# Fitting an antibody to a HigA antidote

A glutamate sits in a short loop between helices, at the spot where an antibody's heavy and light chains both reach the target. That target is an addiction module HigA family antidote from Bacteroidota, and the binder is an antibody Fv. Every structure and outcome described here comes from a model's prediction, not from an experiment.

Target sequence: MKRQMRNIHPGEILREEVIYANEISVTDAAEMLGISRQSLNKIIHEKSDITPEMSFRIAKVFGGTADIWANMQTKFNLQLAAEKTRELNLKPFDYKHSA

Starting design: VH: QVQLVQSGAEVKKPGASVKVSCKAFGYTSTNQLTHWVRQAPGQGLEWVGWIFSLDDLTRYAQKFQGRVTMTRDTSISTAYMELSRLRSDDTAVYYCARRNLALFAPKEMYWGQGTMVTVSS VL: DIQMTQSPSSVSASVGDRVTIACQASQSISSYLNWYQQRPGKAPQLLIYKASKLQSGVPSRFSGSGSGTDFTLTINSLQPEDFATYYCQQHYGSGRTFGGGTKLEIK

In silico complex, binder last:
């Protein structure tokens, strides 16, 4: 097995470090964030992204900055996309001049 | 150090109301969840409810719905619990407990010293 | 509300013993379960969260296990300071419910 960092969805951090660690329920957290329980469940089970708007909500209620939350999501998505795009046969556009 | 100091003991007659205060010292964060938990003499713990500091969001145990009101005054770092239409079985020590919601700080919960409320004829 | 049933209600044990306390929820609460320790005349203190994770500063002789409806707190090699009352507490639903408590007494 490789010794690389696993790709961590920010929903795991929200579940583990915010909800469990603050001894609140998913229902409580959703109400504090002003969203439905179902929407929050999707995020913490890694079925939905943390959007920029959600990043501001999480930062306001639970701390950190919107940038921190958004960047975690972007990093996850880029790593996933890099894994998927390795199999594509894409060619760089040639910007050379005819000379 | 965070310290929660609660108001003093109260003796009330059935049918009256009581308002217990919980003031935080040494605390600078505004994002807090304040729980209220009671314990009758010789009995177990019973959750009464919580109040969230940002938007006055509250949640009460079903048993207390309609009789309890939780409020806060952030300018003096104080939370309040008011229980109305008191009965003898409301005799208990009432604790406040606060949670610092800072994302990357140690996850600590602070408890007040408790307030004895005695309801007797 | 979700009901929490704790057993036994009291247990007598000696220093050095192993003690197991059970807690059962009336419906699945996944792992949204905490254990609290309360010494006489003191406010409760959080011992374990997420069913099995030790709170900072809690000795490793404490452990928790379980998920769903059945949970266990285990204390290995009891120390004099462990004689207290222990409560489980769920935070899965919109409210909170404590178990009835288990008083751990010196034999």

Residues are numbered sequentially along each chain, without an antibody numbering scheme. The target's loop glutamate is Glu23, and at the start it forms a salt bridge with heavy-chain Arg99. The surrounding target helices offer both acidic side chains (Glu16, Asp28, Glu31) and surfaces for nonpolar packing (Tyr20, Met32, Val61).

Each candidate makes one change to the reference, meaning the best design so far, and is compared with it. A change carries forward only when its candidate becomes the reference.

## The light-chain rim

Problem: Does light-chain K53R sacrifice binding strength?

Solution: No, predicted strength is preserved. Lysine and arginine at this CDR-L2 position both form a salt bridge with target Glu16, so either positive group appears to serve. The reference keeps its lysine.

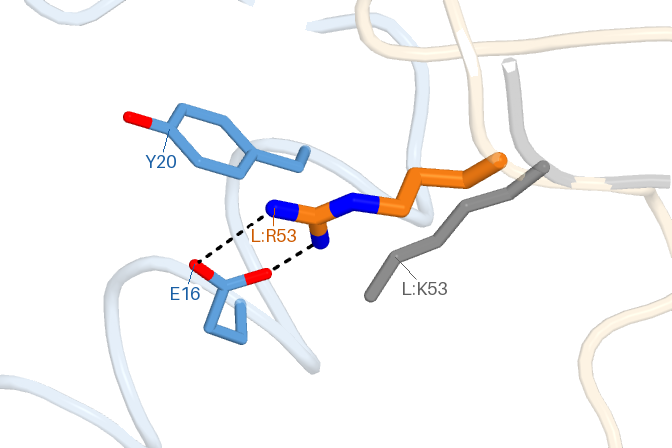
Light-chain K53R beside target Glu16 and Tyr20, with the old side chain gray, the new one orange and target residues blue. Only one of the repeated predictions is pictured each time, with dashes for its possible hydrogen bonds; only those that persist from model to model count as bonds in the text.

Problem: Tighter or looser binding after light-chain Y92R?

Solution: Neither, really, in the prediction. The CDR-L3 tyrosine only grazes target Ser25 and Arg37, and arginine finds no lasting partner. Little is lost or gained, and the reference stands.

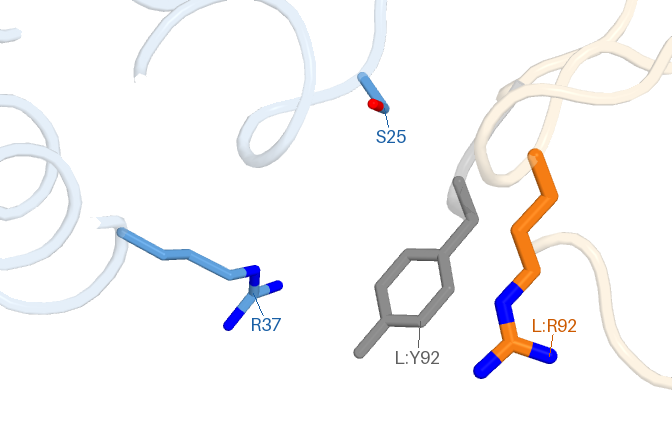
Light-chain Y92R with target Ser25 and Arg37.

## The heavy-chain loops

Problem: Summarise the binding consequence of heavy-chain M109R.

Solution: Enhanced binding is predicted, and this candidate becomes the reference. The CDR-H3 methionine hardly reaches target Glu23, whereas arginine forms a salt bridge with it and hydrogen-bonds to the backbone of target Ala21. Placing a positive charge by the acid probably explains the gain.

Neighbours adjust too. Heavy-chain Arg99 gives up its own bond to target Ala21 and its packing against Asn22, while heavy-chain Leu103 trades target Gly63 for Glu17 and Val18.

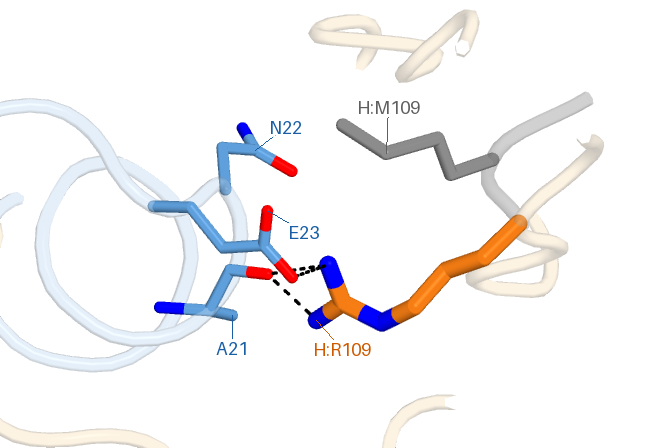
Heavy-chain M109R with target Ala21, Asn22 and Glu23.

Problem: Does heavy-chain A102L cost binding strength?

Solution: No, predicted strength improves, and the change joins M109R in the reference. Alanine in CDR-H3 scarcely meets target Phe62, but leucine is long enough to rest against it. Burying more of that hydrophobic residue is the likely benefit.

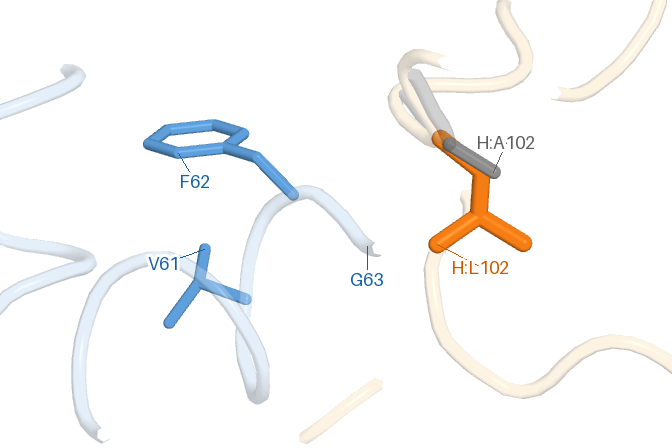
Heavy-chain A102L with target Val61, Phe62 and Gly63.

Problem: Tighter or looser binding after heavy-chain L57Y?

Solution: Far looser, by prediction, so leucine stays. Both side chains lie against target Glu31 and Met32 from CDR-H2. Elsewhere, heavy-chain Leu102 loses target Phe62, while light-chain Tyr32 gains target Val26. The larger ring may shift how the antibody sits, though the local contacts alone do not explain so large a drop.

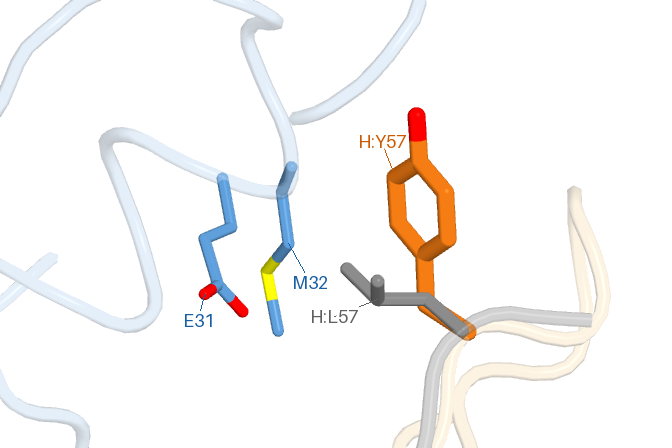
Heavy-chain L57Y with target Glu31 and Met32.

## Around the target's central loop

Problem: Summarise what light-chain Y92I means for binding.

Solution: Predicted binding is unaltered, as is the reference. Tyrosine brushes target Ser25 and Arg37, and isoleucine brushes Ser25 and Val26, with some packing reshuffled elsewhere. Since aromatic, charged and branched residues fare alike here, this side chain probably contributes little.

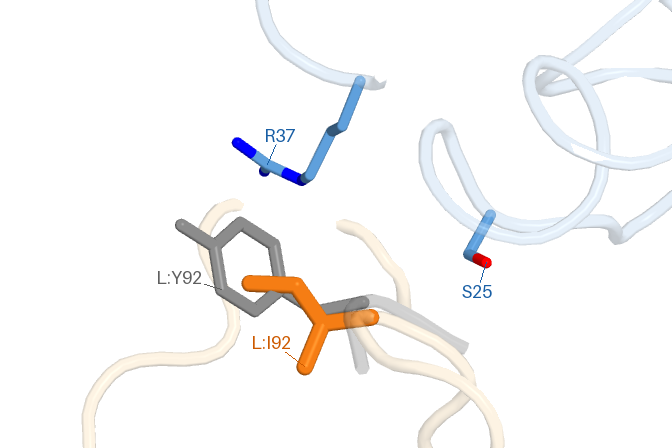
Light-chain Y92I with target Ser25 and Arg37.

Problem: Does light-chain H91Y sacrifice binding strength?

Solution: No, modelled strength holds level, and the reference keeps histidine. That CDR-L3 residue touches target Tyr20 and Glu23 and hydrogen-bonds to the Ile24 backbone. Tyrosine packs against target Glu23 and Ile24 without the bond. Gains elsewhere, including a salt bridge from light-chain Lys53 to target Glu16, may offset this and some lost CDR-H3 packing.

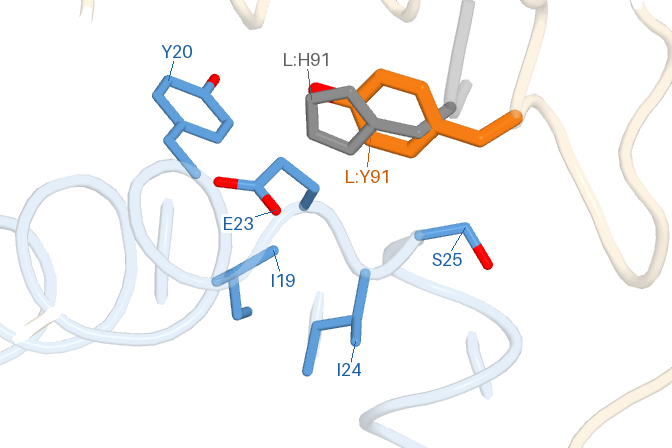
Light-chain H91Y with target Tyr20, Glu23 and Ile24.

Problem: Is binding tighter or looser with heavy-chain K107Y?

Solution: Much looser, the model predicts, and the change is dropped. The CDR-H3 lysine only skims target Glu17. Tyrosine settles against target Ala21, but heavy-chain Leu101, Leu102 and Leu103 lose contact with target Met32, Phe62 and Ile13, respectively. The ring plausibly disturbs the loop's fit, and it also removes a positive charge near an acidic surface.

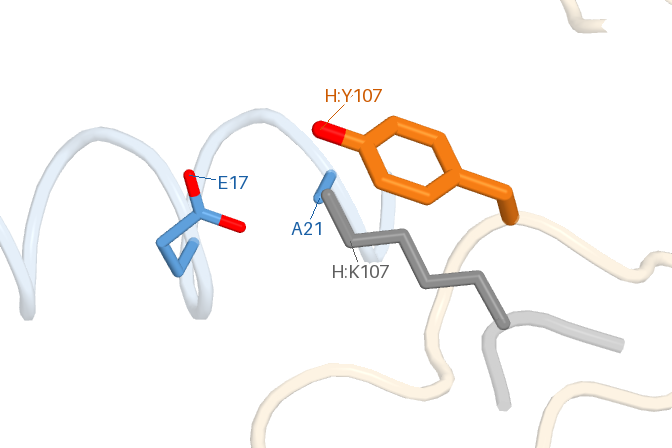
Heavy-chain K107Y with target Glu17 and Ala21.

Problem: Sum up the effect of light-chain N34F on binding.

Solution: Sharply reduced binding is predicted, so asparagine remains. This CDR-L1 residue makes only glancing contact with target Glu23. Phenylalanine presses against the acid, while heavy-chain Leu103 loses target Glu17 and heavy-chain Phe104 loses target Gly63 and Gly64. A bulky nonpolar ring probably crowds the carboxylate without offering it a hydrogen bond.

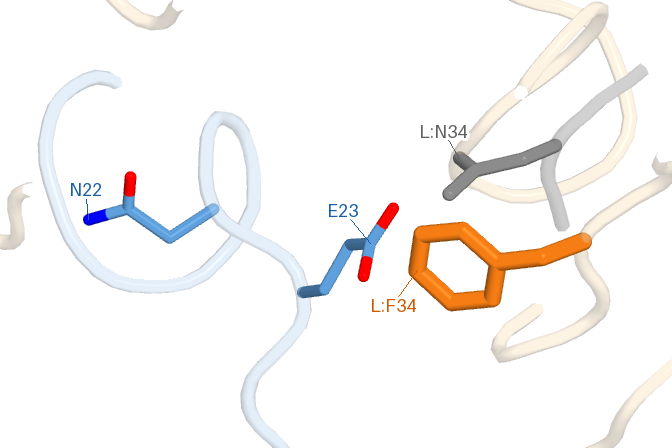
Light-chain N34F with target Asn22 and Glu23.

## From target Met32 to Glu23

Problem: Does heavy-chain L33G sacrifice binding strength?

Solution: Yes, a great deal of predicted strength is lost, and the reference stands. The CDR-H1 leucine rests on target Met32. The glycine candidate cannot be placed reliably on the target, so its contacts are unknown. Removing the side chain presumably costs hydrophobic packing and may make the loop more flexible.

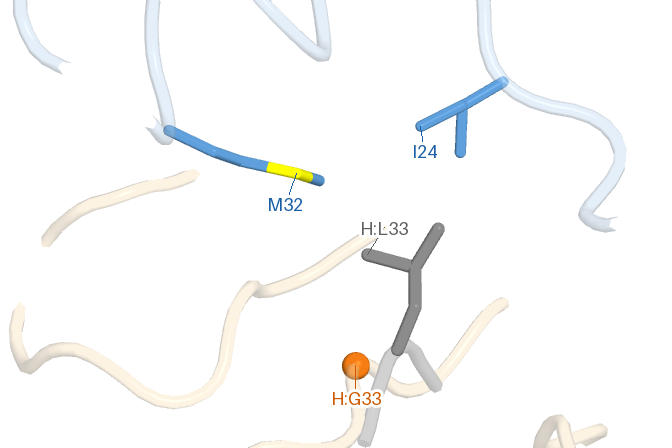
Heavy-chain L33G, laid onto the reference's pose, with target Ile24 and Met32.

Problem: Tighter or looser binding after heavy-chain L101V?

Solution: Neither, as computed, and leucine is retained. It spans target Asn22, Met32 and Phe62. The shorter valine no longer reaches target Met32, but it keeps Phe62 and hydrogen-bonds to Asn22 through its own backbone. A smaller aliphatic residue seems sufficient here.

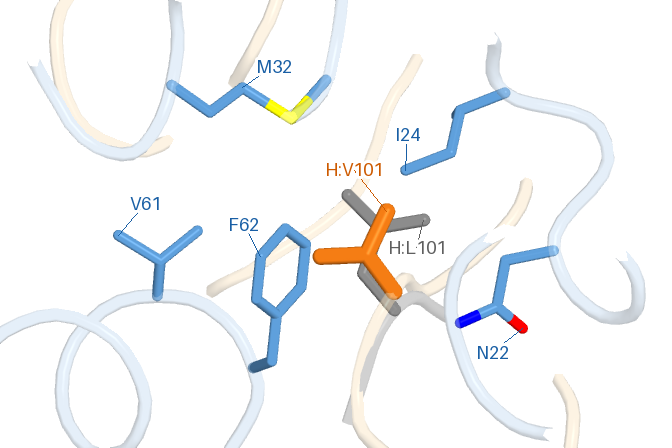
Heavy-chain L101V with target Asn22, Met32 and Phe62.

Problem: Summarise the binding consequence of heavy-chain R99N.

Solution: Reduced binding is expected, so arginine stays. It packs against target Glu23 and pairs with its charge, whereas asparagine hydrogen-bonds to the backbone of target Asn22. Among other shifts, light-chain Gln89 gains a hydrogen bond to target Glu23. Neutral partners apparently cannot make up for the salt bridge, even with heavy-chain Arg109 present.

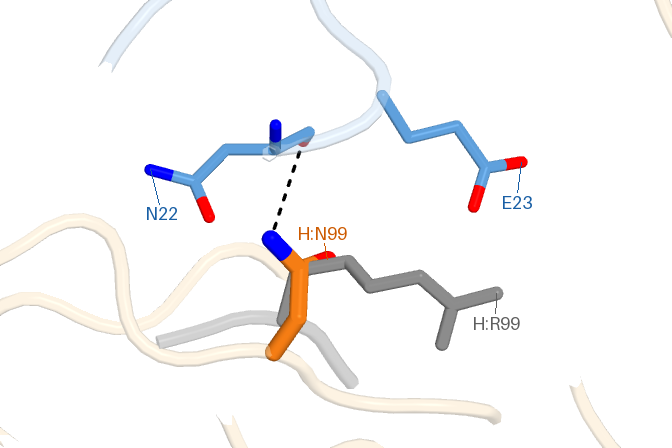
Heavy-chain R99N with target Asn22 and Glu23.

## The helix carrying target Tyr20

Problem: Does light-chain S31T give up binding strength?

Solution: No, computed strength is about the same, and serine stays in the reference. Both CDR-L1 residues lean on target Tyr20. Threonine adds a hydrogen bond to it, while light-chain Tyr32 loses target Ile19. A new hydrogen bond may bring little when it merely replaces one with water.

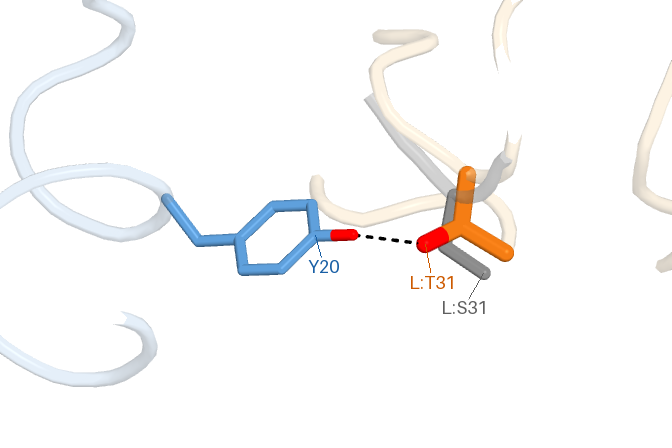
Light-chain S31T with target Tyr20.

Problem: Tighter or looser binding after heavy-chain K107R?

Solution: Neither, according to the model, so the change is not kept. Where lysine hardly meets target Glu17, arginine forms a salt bridge with it and hydrogen-bonds to its backbone and to target Asn22. These added contacts do not explain the level result. Set beside the tyrosine candidate, it suggests that a flexible, positive side chain is what matters.

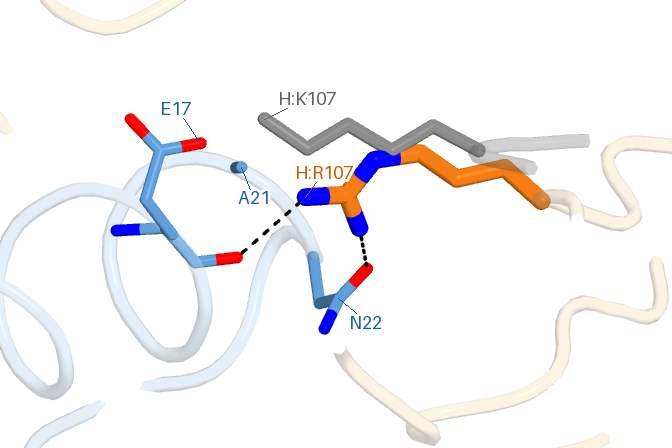
Heavy-chain K107R with target Glu17, Ala21 and Asn22.

Problem: Describe the effect of light-chain Y49F on binding.

Solution: Unaltered binding is predicted, and the reference holds. Either ring at this framework position covers target Ala21, so the tyrosine hydroxyl looks dispensable.

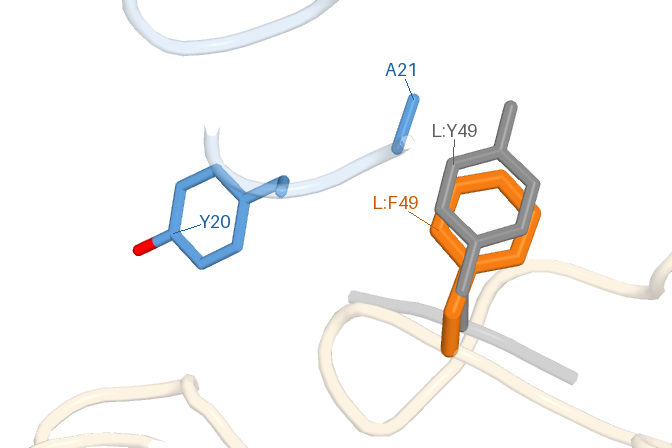
Light-chain Y49F with target Tyr20 and Ala21.

## CDR-L3 beside target Ile24

Problem: Does light-chain R96Y sacrifice binding strength?

Solution: No, predicted strength improves, and this candidate becomes the reference. Arginine forms a salt bridge with target Asp28 and a hydrogen bond to the Glu23 backbone. Tyrosine instead packs against target Ile24 and Asp28, hydrogen-bonding to Asp28 and the Ser25 backbone.

Heavy-chain Trp50 also gains a hydrogen bond to target Asp28, which still has heavy-chain Arg59 as a charge partner. The ring probably helps by adding packing while the acid remains satisfied.

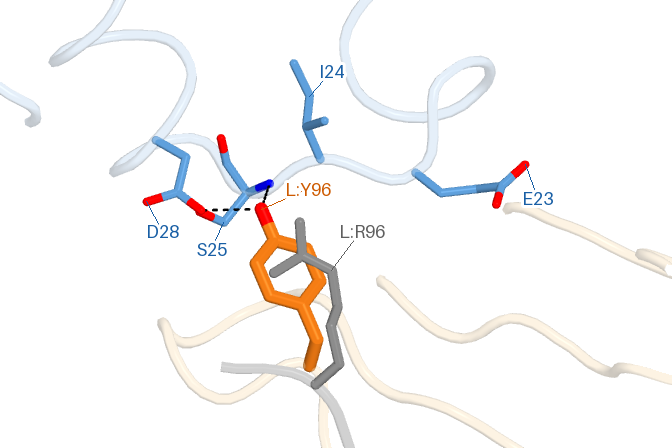
Light-chain R96Y with target Glu23, Ile24, Ser25 and Asp28.

Problem: Tighter or looser binding after light-chain H91S?

Solution: Neither, really, as modelled, and histidine remains. Serine keeps contact with target Glu23 but gives up the packing against Tyr20 and Ile24, along with the hydrogen bond to the Ile24 backbone. Tyrosine also lacks that bond at no evident cost, so it seems inessential.

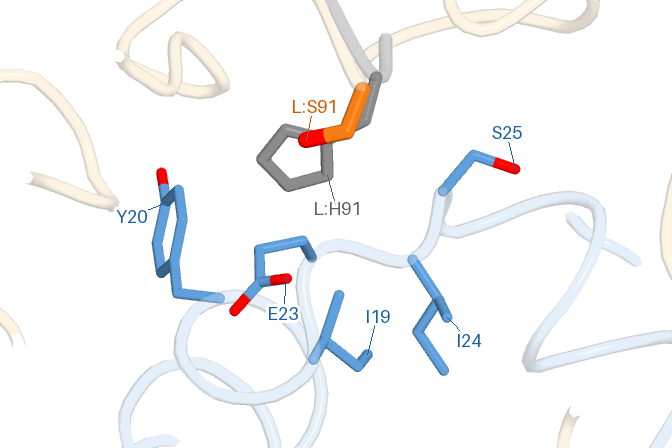
Light-chain H91S with target Tyr20, Glu23 and Ile24.

## The whole interface

The best design overall combines heavy-chain A102L/M109R with light-chain R96Y. Its predicted binding is far better than that of the start, and its interface is modelled with confidence.

Final design: VH: QVQLVQSGAEVKKPGASVKVSCKAFGYTSTNQLTHWVRQAPGQGLEWVGWIFSLDDLTRYAQKFQGRVTMTRDTSISTAYMELSRLRSDDTAVYYCARRNLLLFAPKERYWGQGTMVTVSS VL: DIQMTQSPSSVSASVGDRVTIACQASQSISSYLNWYQQRPGKAPQLLIYKASKLQSGVPSRFSGSGSGTDFTLTINSLQPEDFATYYCQQHYGSGYTFGGGTKLEIK

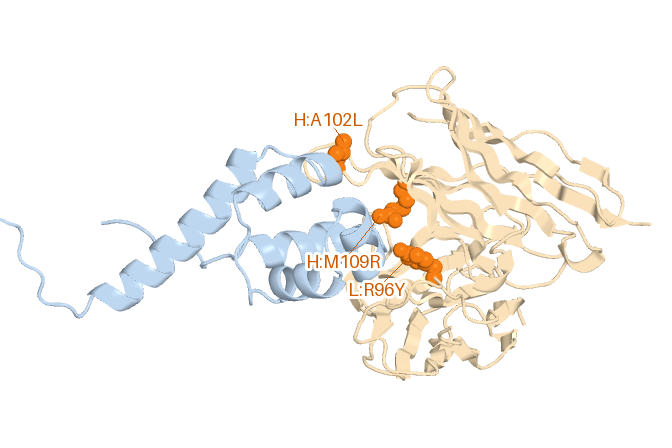
The final complex, with the target pale blue, the binder pale orange and the side chains that differ from the start as orange spheres.

At target Glu23, the predictions favor positive charge, supplied by arginines at heavy-chain positions 99 and 109, with a modest polar residue at light-chain position 34. Near target Ile24 and Asp28, they favor tyrosine at light-chain position 96, which both packs and hydrogen-bonds.

Across target Met32 and Phe62, they favor aliphatic side chains: leucine at heavy-chain positions 33, 57 and 102, and leucine or valine at 101. Heavy-chain Leu103 and Phe104 extend this surface, although no candidate tests them. Heavy-chain position 107 accepts lysine or arginine, and light-chain positions 31, 49, 53, 91 and 92 tolerate the alternatives tried.

The predictions argue against removing the side chain of heavy-chain Leu33 or the charge of heavy-chain Arg99. They also disfavor aromatic rings at heavy-chain positions 57 and 107 and light-chain position 34, where the ring touches the target but CDR-H3 loses packing elsewhere.